The target is the Calx-beta domain of human sodium/calcium exchanger 1.

Target sequence: ATVTIFDDDHAGIFTFEEPVTHVSESIGIMEVKVLRTSGARGNVIVPYKTIEGTARGGGEDFEDTCGELEFQNDEIVKTISVKVIDDEEYEKNKTFFLEIG

Starting antibody Fv, with each chain numbered sequentially: VH: QVQLQQSGPRLVRPSQTLSLTCAISGDSVTKKYVLWSWIRQSPSRGLEWLGRTYYILSWYNDYAVSVKSRITVNPDTSRNQFTLQLNSVTPEDTALYYCARFYGYESTLGFDYWGQGTLVTVSS VL: QSALTQPASVSGSPGQSITISCTGTSSDIGRYNRVSWYQQHPDKAPKVLLYDVSKRPSGVSSRFSGSKSGNTASLTISGLQAEDQADYHCSSVDSSGDRVFGGGTKLTVL

Co-folded model of the target and the binder:
Amino acid sequence: ATVTIFDDDHAGIFTFEEPVTHVSESIGIMEVKVLRTSGARGNVIVPYKTIEGTARGGGEDFEDTCGELEFQNDEIVKTISVKVIDDEEYEKNKTFFLEIG
Amino acid sequence: QVQLQQSGPRLVRPSQTLSLTCAISGDSVTKKYVLWSWIRQSPSRGLEWLGRTYYILSWYNDYAVSVKSRITVNPDTSRNQFTLQLNSVTPEDTALYYCARFYGYESTLGFDYWGQGTLVTVSS
Amino acid sequence: QSALTQPASVSGSPGQSITISCTGTSSDIGRYNRVSWYQQHPDKAPKVLLYDVSKRPSGVSSRFSGSKSGNTASLTISGLQAEDQADYHCSSVDSSGDRVFGGGTKLTVL
Repeated sequence: ATVTIFDDDHAGIFTFEEPVTHVSESIGIMEVKVLRTSGARGNVIVPYKTIEGTARGGGEDFEDTCGELEFQNDEIVKTISVKVIDDEEYEKNKTFFLEIG
Repeated sequence: QVQLQQSGPRLVRPSQTLSLTCAISGDSVTKKYVLWSWIRQSPSRGLEWLGRTYYILSWYNDYAVSVKSRITVNPDTSRNQFTLQLNSVTPEDTALYYCARFYGYESTLGFDYWGQGTLVTVSS
Repeated sequence: QSALTQPASVSGSPGQSITISCTGTSSDIGRYNRVSWYQQHPDKAPKVLLYDVSKRPSGVSSRFSGSKSGNTASLTISGLQAEDQADYHCSSVDSSGDRVFGGGTKLTVL
């Protein structure tokens, strides 16, 4: 399975460490790092959510995930965890998105 | 493991620039998630955070409000070190100066490695 | 002047517990959980004991614990030992995002 991570609306403030991440569905839990590129001062909260693409949420290809990242003062990286569902069939690459903001 | 070795002059005249260097071994000055910092200590003021430099896709600096008009902290990637420059010093800048590493990822979030300290005296 | 207020000295006997306070304001300690504590022996650099109020880095004894209530953070050292005799510094973040320190507390083990 392929996971696509994209956030054009936050360029220069927050960014994904890797804008596109390719994982095997056998990974189980994928971890996505978000960098705070505006510097390390102050506390900031940024919401996130998964968005379907060709990969389906609801426990089919991945579990729907939403929440908030709180970067406290001096924190510059935080991690989002998304459960990816393994099946035993060979499949074409499937894509879902992780949006922050 | 990570070691921070400081160097620089120990006596500086008033109105001149105080310059110190912190050489890093066992780590890289460009290491992601690390905030390379300068802190000083005096009997009258205790510990004072001065500023930092760090690399997140590009270089950033943060400086304490109290010194931001006089301070510059610069990385030197070719020598794996970072420097402190404090302009227009007065005797009130006399202190024991430390460089220190701050790991900006959840596992520690504190100053976990410190240099040996450099006592800088500002006097004529 | 220190942004955070600590007692200048405290003392205790081996085996006792002692507590060192660190008082700030509603815009630093009262607002954020970015409180850390450092131990400093004579002629040595500080060593981190606690971060985020109560979390211990690997290798730090469980005898060191921390808490926060309102605008005051506390470091408690249980089972006091001779080697605990040192200066102790609290640290937090002020409203400007600057790291700030308390004035330090000298602990004497009698």

Every structure and outcome here was predicted by computer, not measured at the bench.

The heavy-chain L109->Y / light-chain V93->Y mutant, set against the starting sequence, was a weaker predicted binder. Heavy-chain L109, in CDR-H3, had made no lasting contact, while light-chain V93, in CDR-L3, had rested against the target's N73. The mutant could not be placed reliably on the target, so its contacts offered no explanation. The starting design remained the parent sequence.

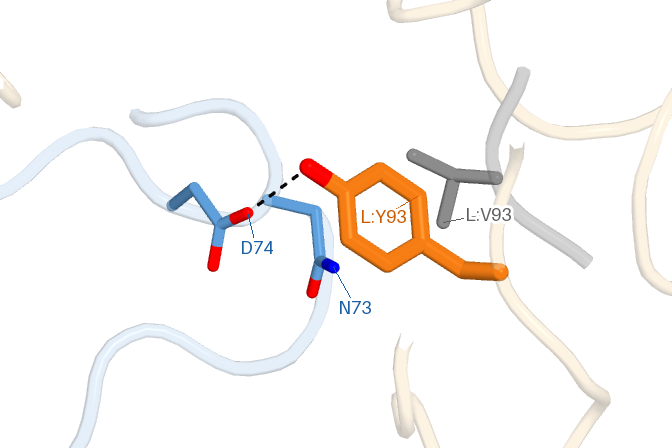
Light-chain V93->Y beside target N73 and D74, with the old side chain in gray, the new one in orange and the target's residues in blue. Each close-up shows one of several predicted models, with close polar atoms joined by dashes; only those that persist from model to model count as bonds in the text.

With heavy-chain Y60->R / G104->V applied, predicted binding was enhanced. In CDR-H2, the arginine kept the tyrosine's hydrogen bond to the backbone of target T37, though not its packing there. In CDR-H3, the valine traded glycine's backbone hydrogen bond with target I76 for packing against that residue. Covering a hydrophobic side chain may have helped, but neither substitution was tested alone. Both were carried forward.

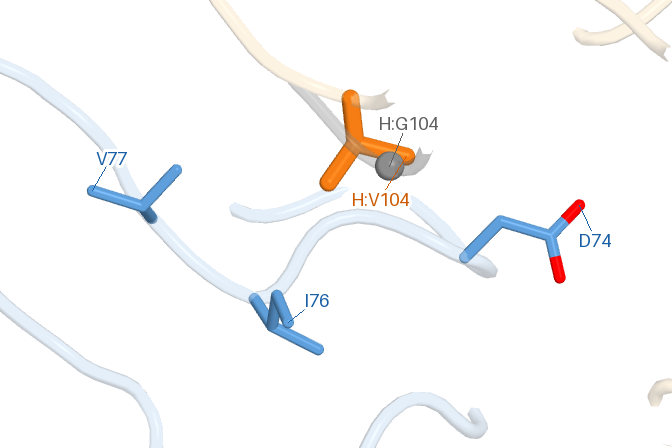
Heavy-chain G104->V with target D74, I76 and V77.

With heavy-chain L35->F / L109->Y in place, the target was predicted to be engaged about as well as by the parent sequence. The phenylalanine, in CDR-H1, kept leucine's contacts with target A40 and D74 and also reached I76, while heavy-chain V104 lost its own contact with that isoleucine. Heavy-chain position 109 stayed out of contact. Gains and losses may have cancelled, and the parent sequence was kept.

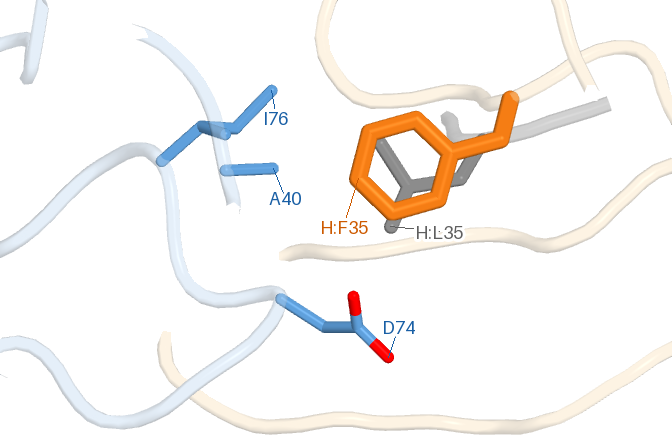
Heavy-chain L35->F with target A40, D74 and I76.

The mutant combining heavy-chain F102->Y with light-chain Y32->F / V93->T / G97->T was a weaker predicted binder than the parent sequence. Heavy-chain Y102 formed a hydrogen bond to target D74, and light-chain T93 and T97 did so to target N73 and R41, respectively. Light-chain F32 stayed against target N43. However, target R41 lost its salt bridge to heavy-chain D62 and its hydrogen bond to the backbone of heavy-chain Y63. Burying a hydroxyl costs it its water, and the new bonds may not have repaid that cost. The mutant was dropped.

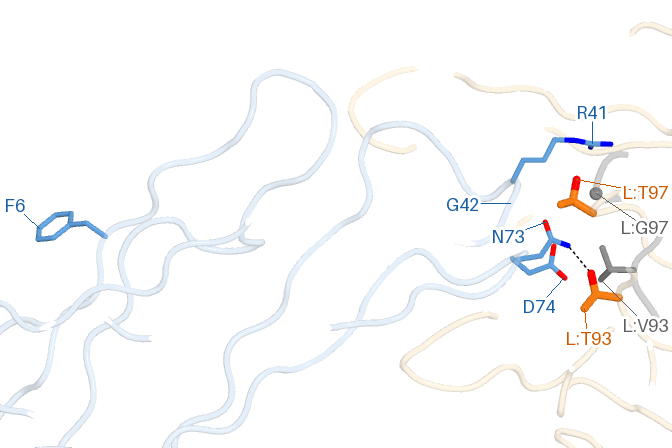
Light-chain G97->T / V93->T with target R41, G42, N73 and D74.

With heavy-chain L35->F / E106->D / G110->E and light-chain V93->Y applied, computed binding improved. Heavy-chain F35 touched target A40 and D74 as leucine had, and neither CDR-H3 position held a steady contact before or after. The clearest change was at light-chain position 93, where valine had leaned on target N73 and tyrosine now lay against D74 and hydrogen-bonded to it. A long aromatic side chain tipped with a donor suits that carboxylate. Yet the same tyrosine had appeared in the first, weaker mutant, so any benefit probably depended on its surroundings. All four substitutions entered the parent sequence.

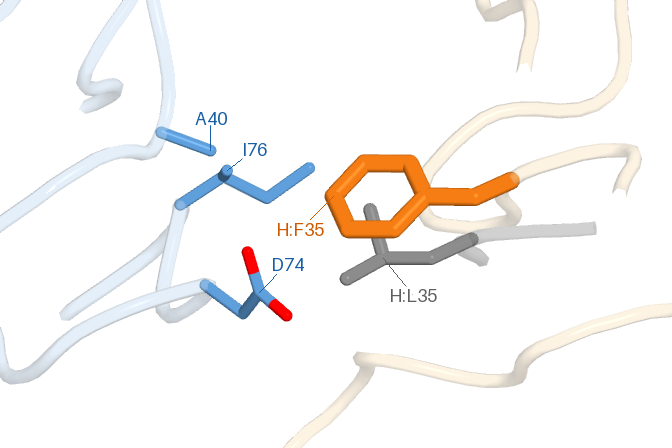
Heavy-chain L35->F near target A40, D74 and I76.

With heavy-chain Y105->Q / light-chain S96->Q in place, the modelled antibody engaged the target about as well as the parent sequence did. Heavy-chain Y105, in CDR-H3, had only grazed target K33 and V77, and glutamine still brushed K33. Light-chain position 96 bonded to target R41 through its backbone, which either residue could supply. Neither side chain seemed to contribute much, and neither substitution was kept.

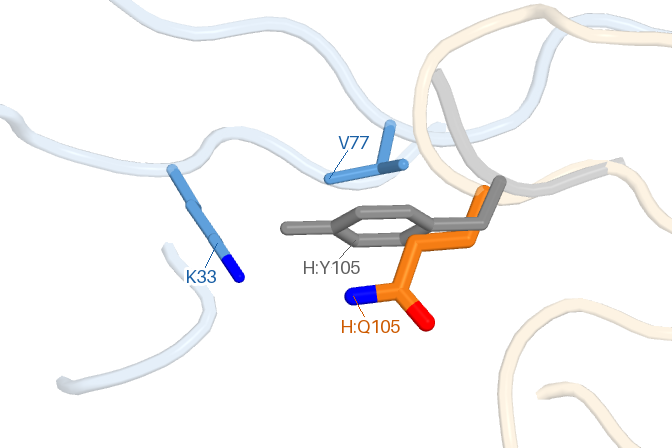
Heavy-chain Y105->Q with target K33 and V77.

The mutant carrying heavy-chain R52->Y / I56->Q and light-chain Y93->E / D98->W, set against the parent sequence, was a far weaker predicted binder. It gave up the salt bridges from heavy-chain R52 to target D74 and from light-chain D98 to target R41. It also replaced heavy-chain I56, which had nestled against target T37 and I76, and put an acid where light-chain Y93 had bonded to the acidic target D74. Spoiled charge pairing was a plausible cause, although no dependable binding arrangement emerged to confirm it. The parent sequence stood.

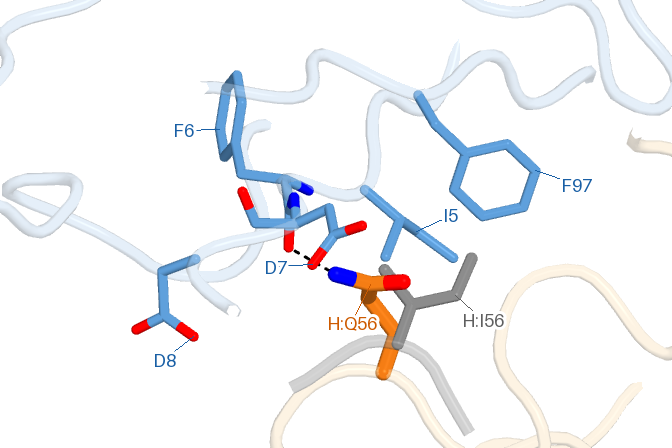
Heavy-chain I56->Q, with the old binder overlaid on the new pose, near target I5, F6, D7, D8 and F97.

With heavy-chain T30->S / R60->Y applied, predicted binding was roughly maintained. Position 30, in CDR-H1, had no stable contact in either form. The restored tyrosine, like the arginine, bonded to the backbone of target T37 and touched S38, and it extended to G39. Elsewhere, heavy-chain Y54 gained contacts with this loop while heavy-chain I56 and L57 lost theirs with target T37. The loop appeared to accept either long side chain, and the parent sequence was unchanged.

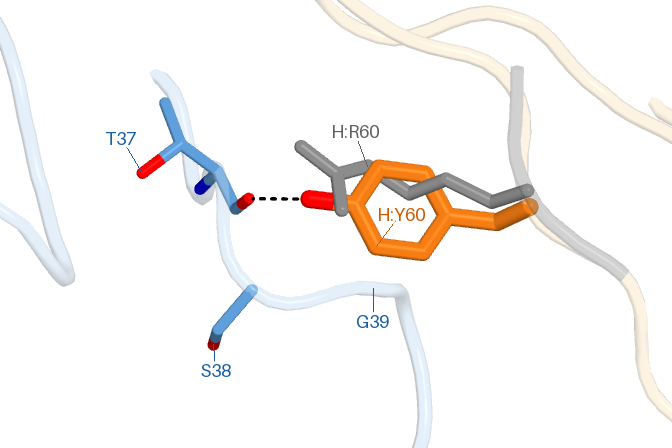
Heavy-chain R60->Y with target T37, S38 and G39.

With heavy-chain I56->L / light-chain R34->A in place, predicted engagement was about level with the parent sequence. The leucine held on to target T37 but not I76. The alanine, in CDR-L1, gave up a hydrogen bond to target Q72 and a salt bridge to E75. Meanwhile, heavy-chain D106 gained a backbone hydrogen bond with target V77 and a salt bridge with K78, which may have compensated. These substitutions were not carried forward.

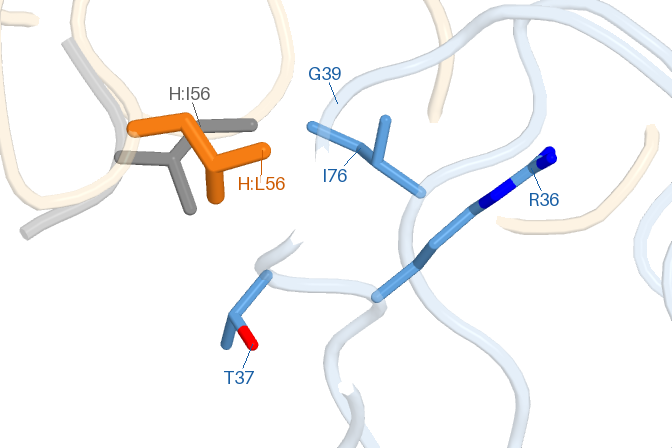
Heavy-chain I56->L with target R36, T37, G39 and I76.

The mutant with heavy-chain L57->G / R60->Y and light-chain Y93->I / R99->Q was computed to be a much weaker binder than the parent sequence. Heavy-chain L57 had rested on target T37, and light-chain Y93 had bonded to target D74, which isoleucine's side chain cannot do. Those losses were the likelier causes, since heavy-chain Y60 had been tolerated before and light-chain R99 had no persistent contact. The new complex was too uncertain to settle the matter, and the mutant was discarded.

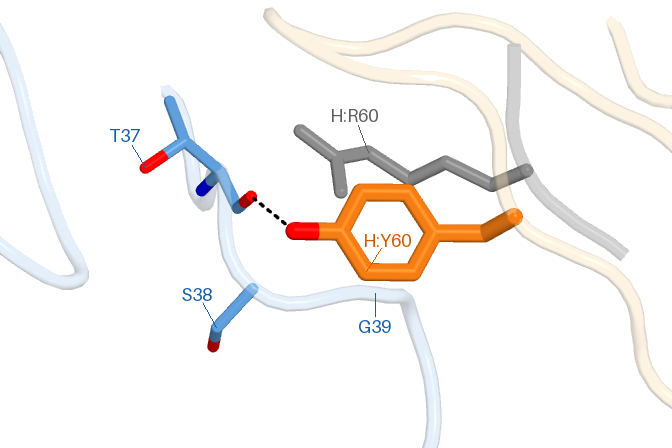
Heavy-chain R60->Y near target T37, S38 and G39.

With heavy-chain Y33->V / F35->N applied, predicted binding was sharply reduced. In CDR-H1, Y33 had hydrogen-bonded to target E17 and covered the target's hydrophobic L35, I76 and V77, while heavy-chain F35 had lain against target A40 and D74. A short valine and a polar asparagine probably could not stand in for those rings, though the mutant had no trustworthy placement to inspect. It too was set aside.

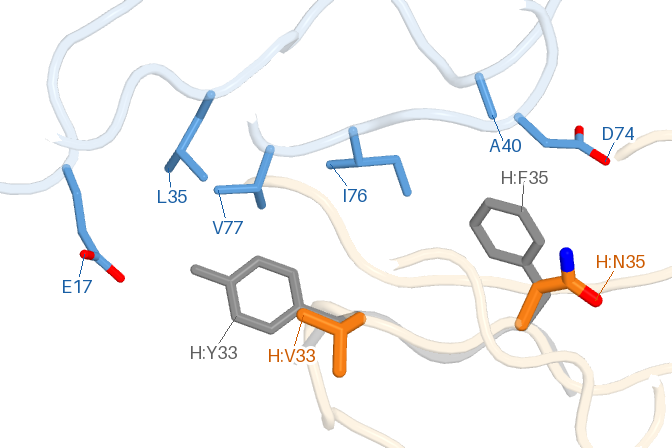
Heavy-chain Y33->V / F35->N with target E17, L35, A40, D74, I76 and V77.

With heavy-chain F35->L / light-chain Y32->T in place, the target was predicted to be engaged better than by the parent sequence. The restored leucine kept target D74 and touched I76 in place of A40. Light-chain Y32, in CDR-L1, had only skimmed target N43, and threonine made no steady contact. Hydrogen bonds returned between heavy-chain Y54 and the backbone of target A40, and between the heavy-chain Y63 backbone and target R41, although the heavy-chain D62 salt bridge was lost. The smaller side chains may together have let their neighbors settle. This mutant became the parent sequence.

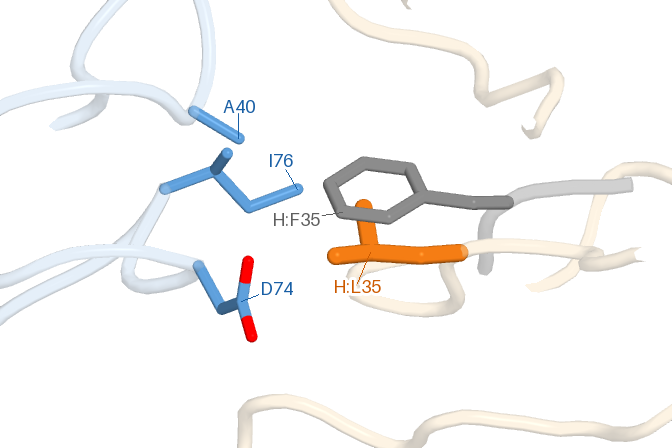
Heavy-chain F35->L with target A40, D74 and I76.

The mutant bearing heavy-chain Y33->M / R52->L / F102->H and light-chain Y93->T was a weaker predicted binder than that parent sequence. The methionine lost the hydrogen bond to target E17 and made only glancing contacts. The histidine still lay against target D74, but the leucine removed the salt bridge to that aspartate and the threonine reached only target N73. Leaving the target's acids without these polar partners was the likely cost, and nothing was carried forward.

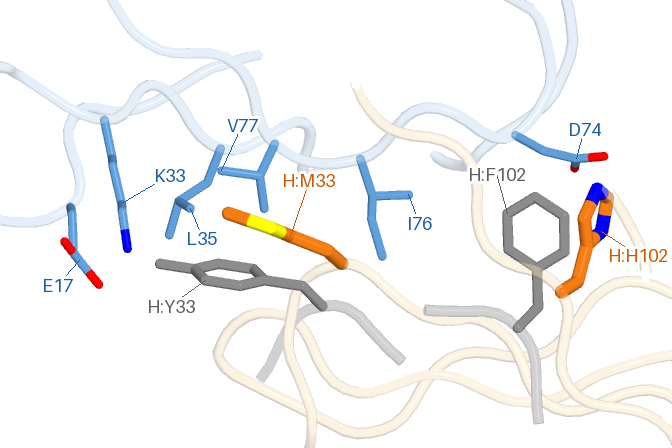
Heavy-chain Y33->M / F102->H with target E17, K33, L35, D74, I76 and V77.

With heavy-chain Y33->K / I56->T / F102->H and light-chain Y93->T applied, modelled binding was reduced. The lysine lost the bond to target E17 and brought a positive charge close to the target's own K33. Heavy-chain T56 retained only target I76, where isoleucine had also met L35, R36 and T37. Heavy-chain H102 stayed against target D74, but light-chain T93 again fell short of it. Repulsion and thinner packing may both have contributed, and the parent sequence was retained.

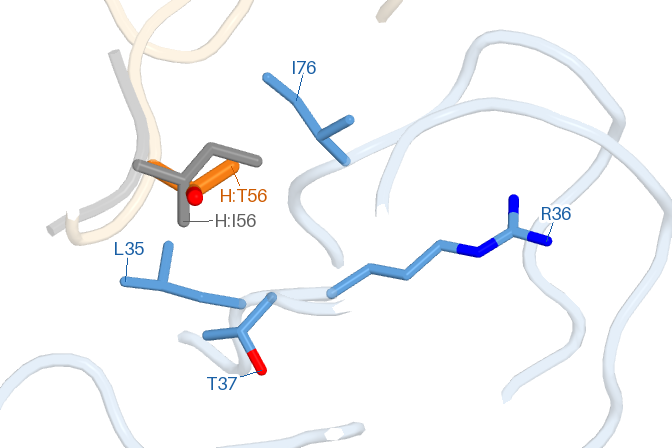
Heavy-chain I56->T with target L35, R36, T37 and I76.

With heavy-chain R60->Y / light-chain Y93->I in place, the target was predicted to be engaged far worse than by the parent sequence. Heavy-chain Y60 kept the bond to the backbone of target T37 and added contacts with S38 and G39. Light-chain I93 still touched target N73 but lost both the packing and the hydrogen bond at D74. Because heavy-chain R60->Y had been tolerated in an earlier parent sequence, the light-chain substitution was the more probable cause. Neither was kept.

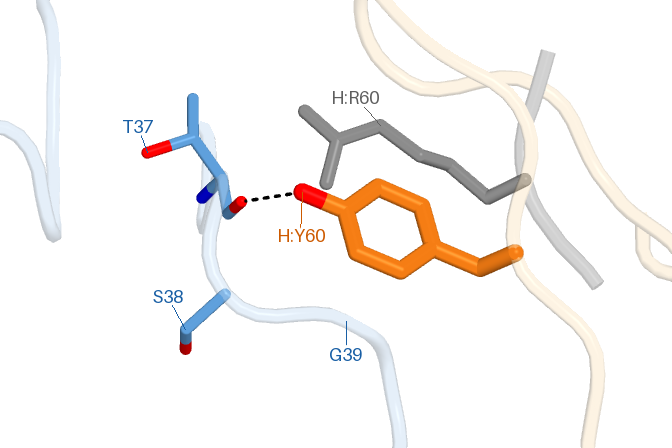
Heavy-chain R60->Y alongside target T37, S38 and G39.

The best design overall was therefore the one produced by heavy-chain F35->L / light-chain Y32->T. It differed from the start by heavy-chain Y60->R / G104->V / E106->D / G110->E and light-chain Y32->T / V93->Y. It was predicted to bind far better than the starting antibody, with moderate confidence in the modelled interface.

Final sequence: VH: QVQLQQSGPRLVRPSQTLSLTCAISGDSVTKKYVLWSWIRQSPSRGLEWLGRTYYILSWRNDYAVSVKSRITVNPDTSRNQFTLQLNSVTPEDTALYYCARFYVYDSTLEFDYWGQGTLVTVSS VL: QSALTQPASVSGSPGQSITISCTGTSSDIGRTNRVSWYQQHPDKAPKVLLYDVSKRPSGVSSRFSGSKSGNTASLTISGLQAEDQADYHCSSYDSSGDRVFGGGTKLTVL

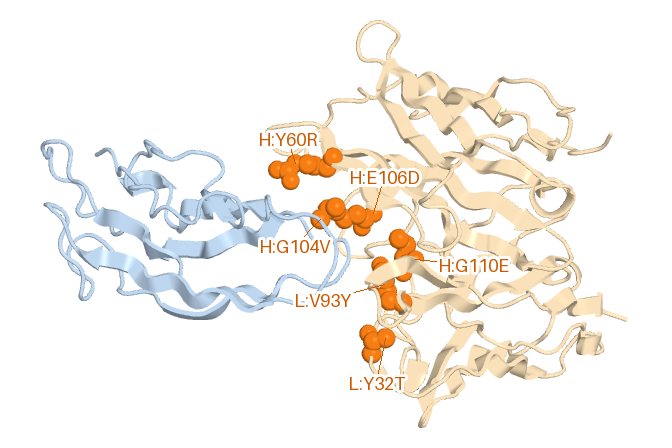
The whole final complex, with the target in pale blue, the binder in pale orange and the side chains that differ from the start as orange spheres.

Since substitutions always came in groups, the preferences at single positions are inferences. The predictions favored surrounding target D74 with a positive charge at heavy-chain R52, a hydrogen-bonding ring at light-chain Y93, and nonpolar packing from heavy-chain L35 and F102. They also favored tyrosine at heavy-chain position 33 to span target E17 and V77, an acid at light-chain position 98 facing target R41, and aliphatic side chains at heavy-chain positions 56, 57 and 104 around target T37 and I76. There was more freedom at heavy-chain positions 30, 60 and 105 and light-chain position 96, where contacts were absent, faint or made largely with backbone atoms. The predictions went against designs that replaced heavy-chain Y33 or light-chain Y93 with non-aromatic residues, stripped target D74 of its polar partners, or set a lysine beside target K33, and extra hydrogen bonds were not enough on their own to make a design better.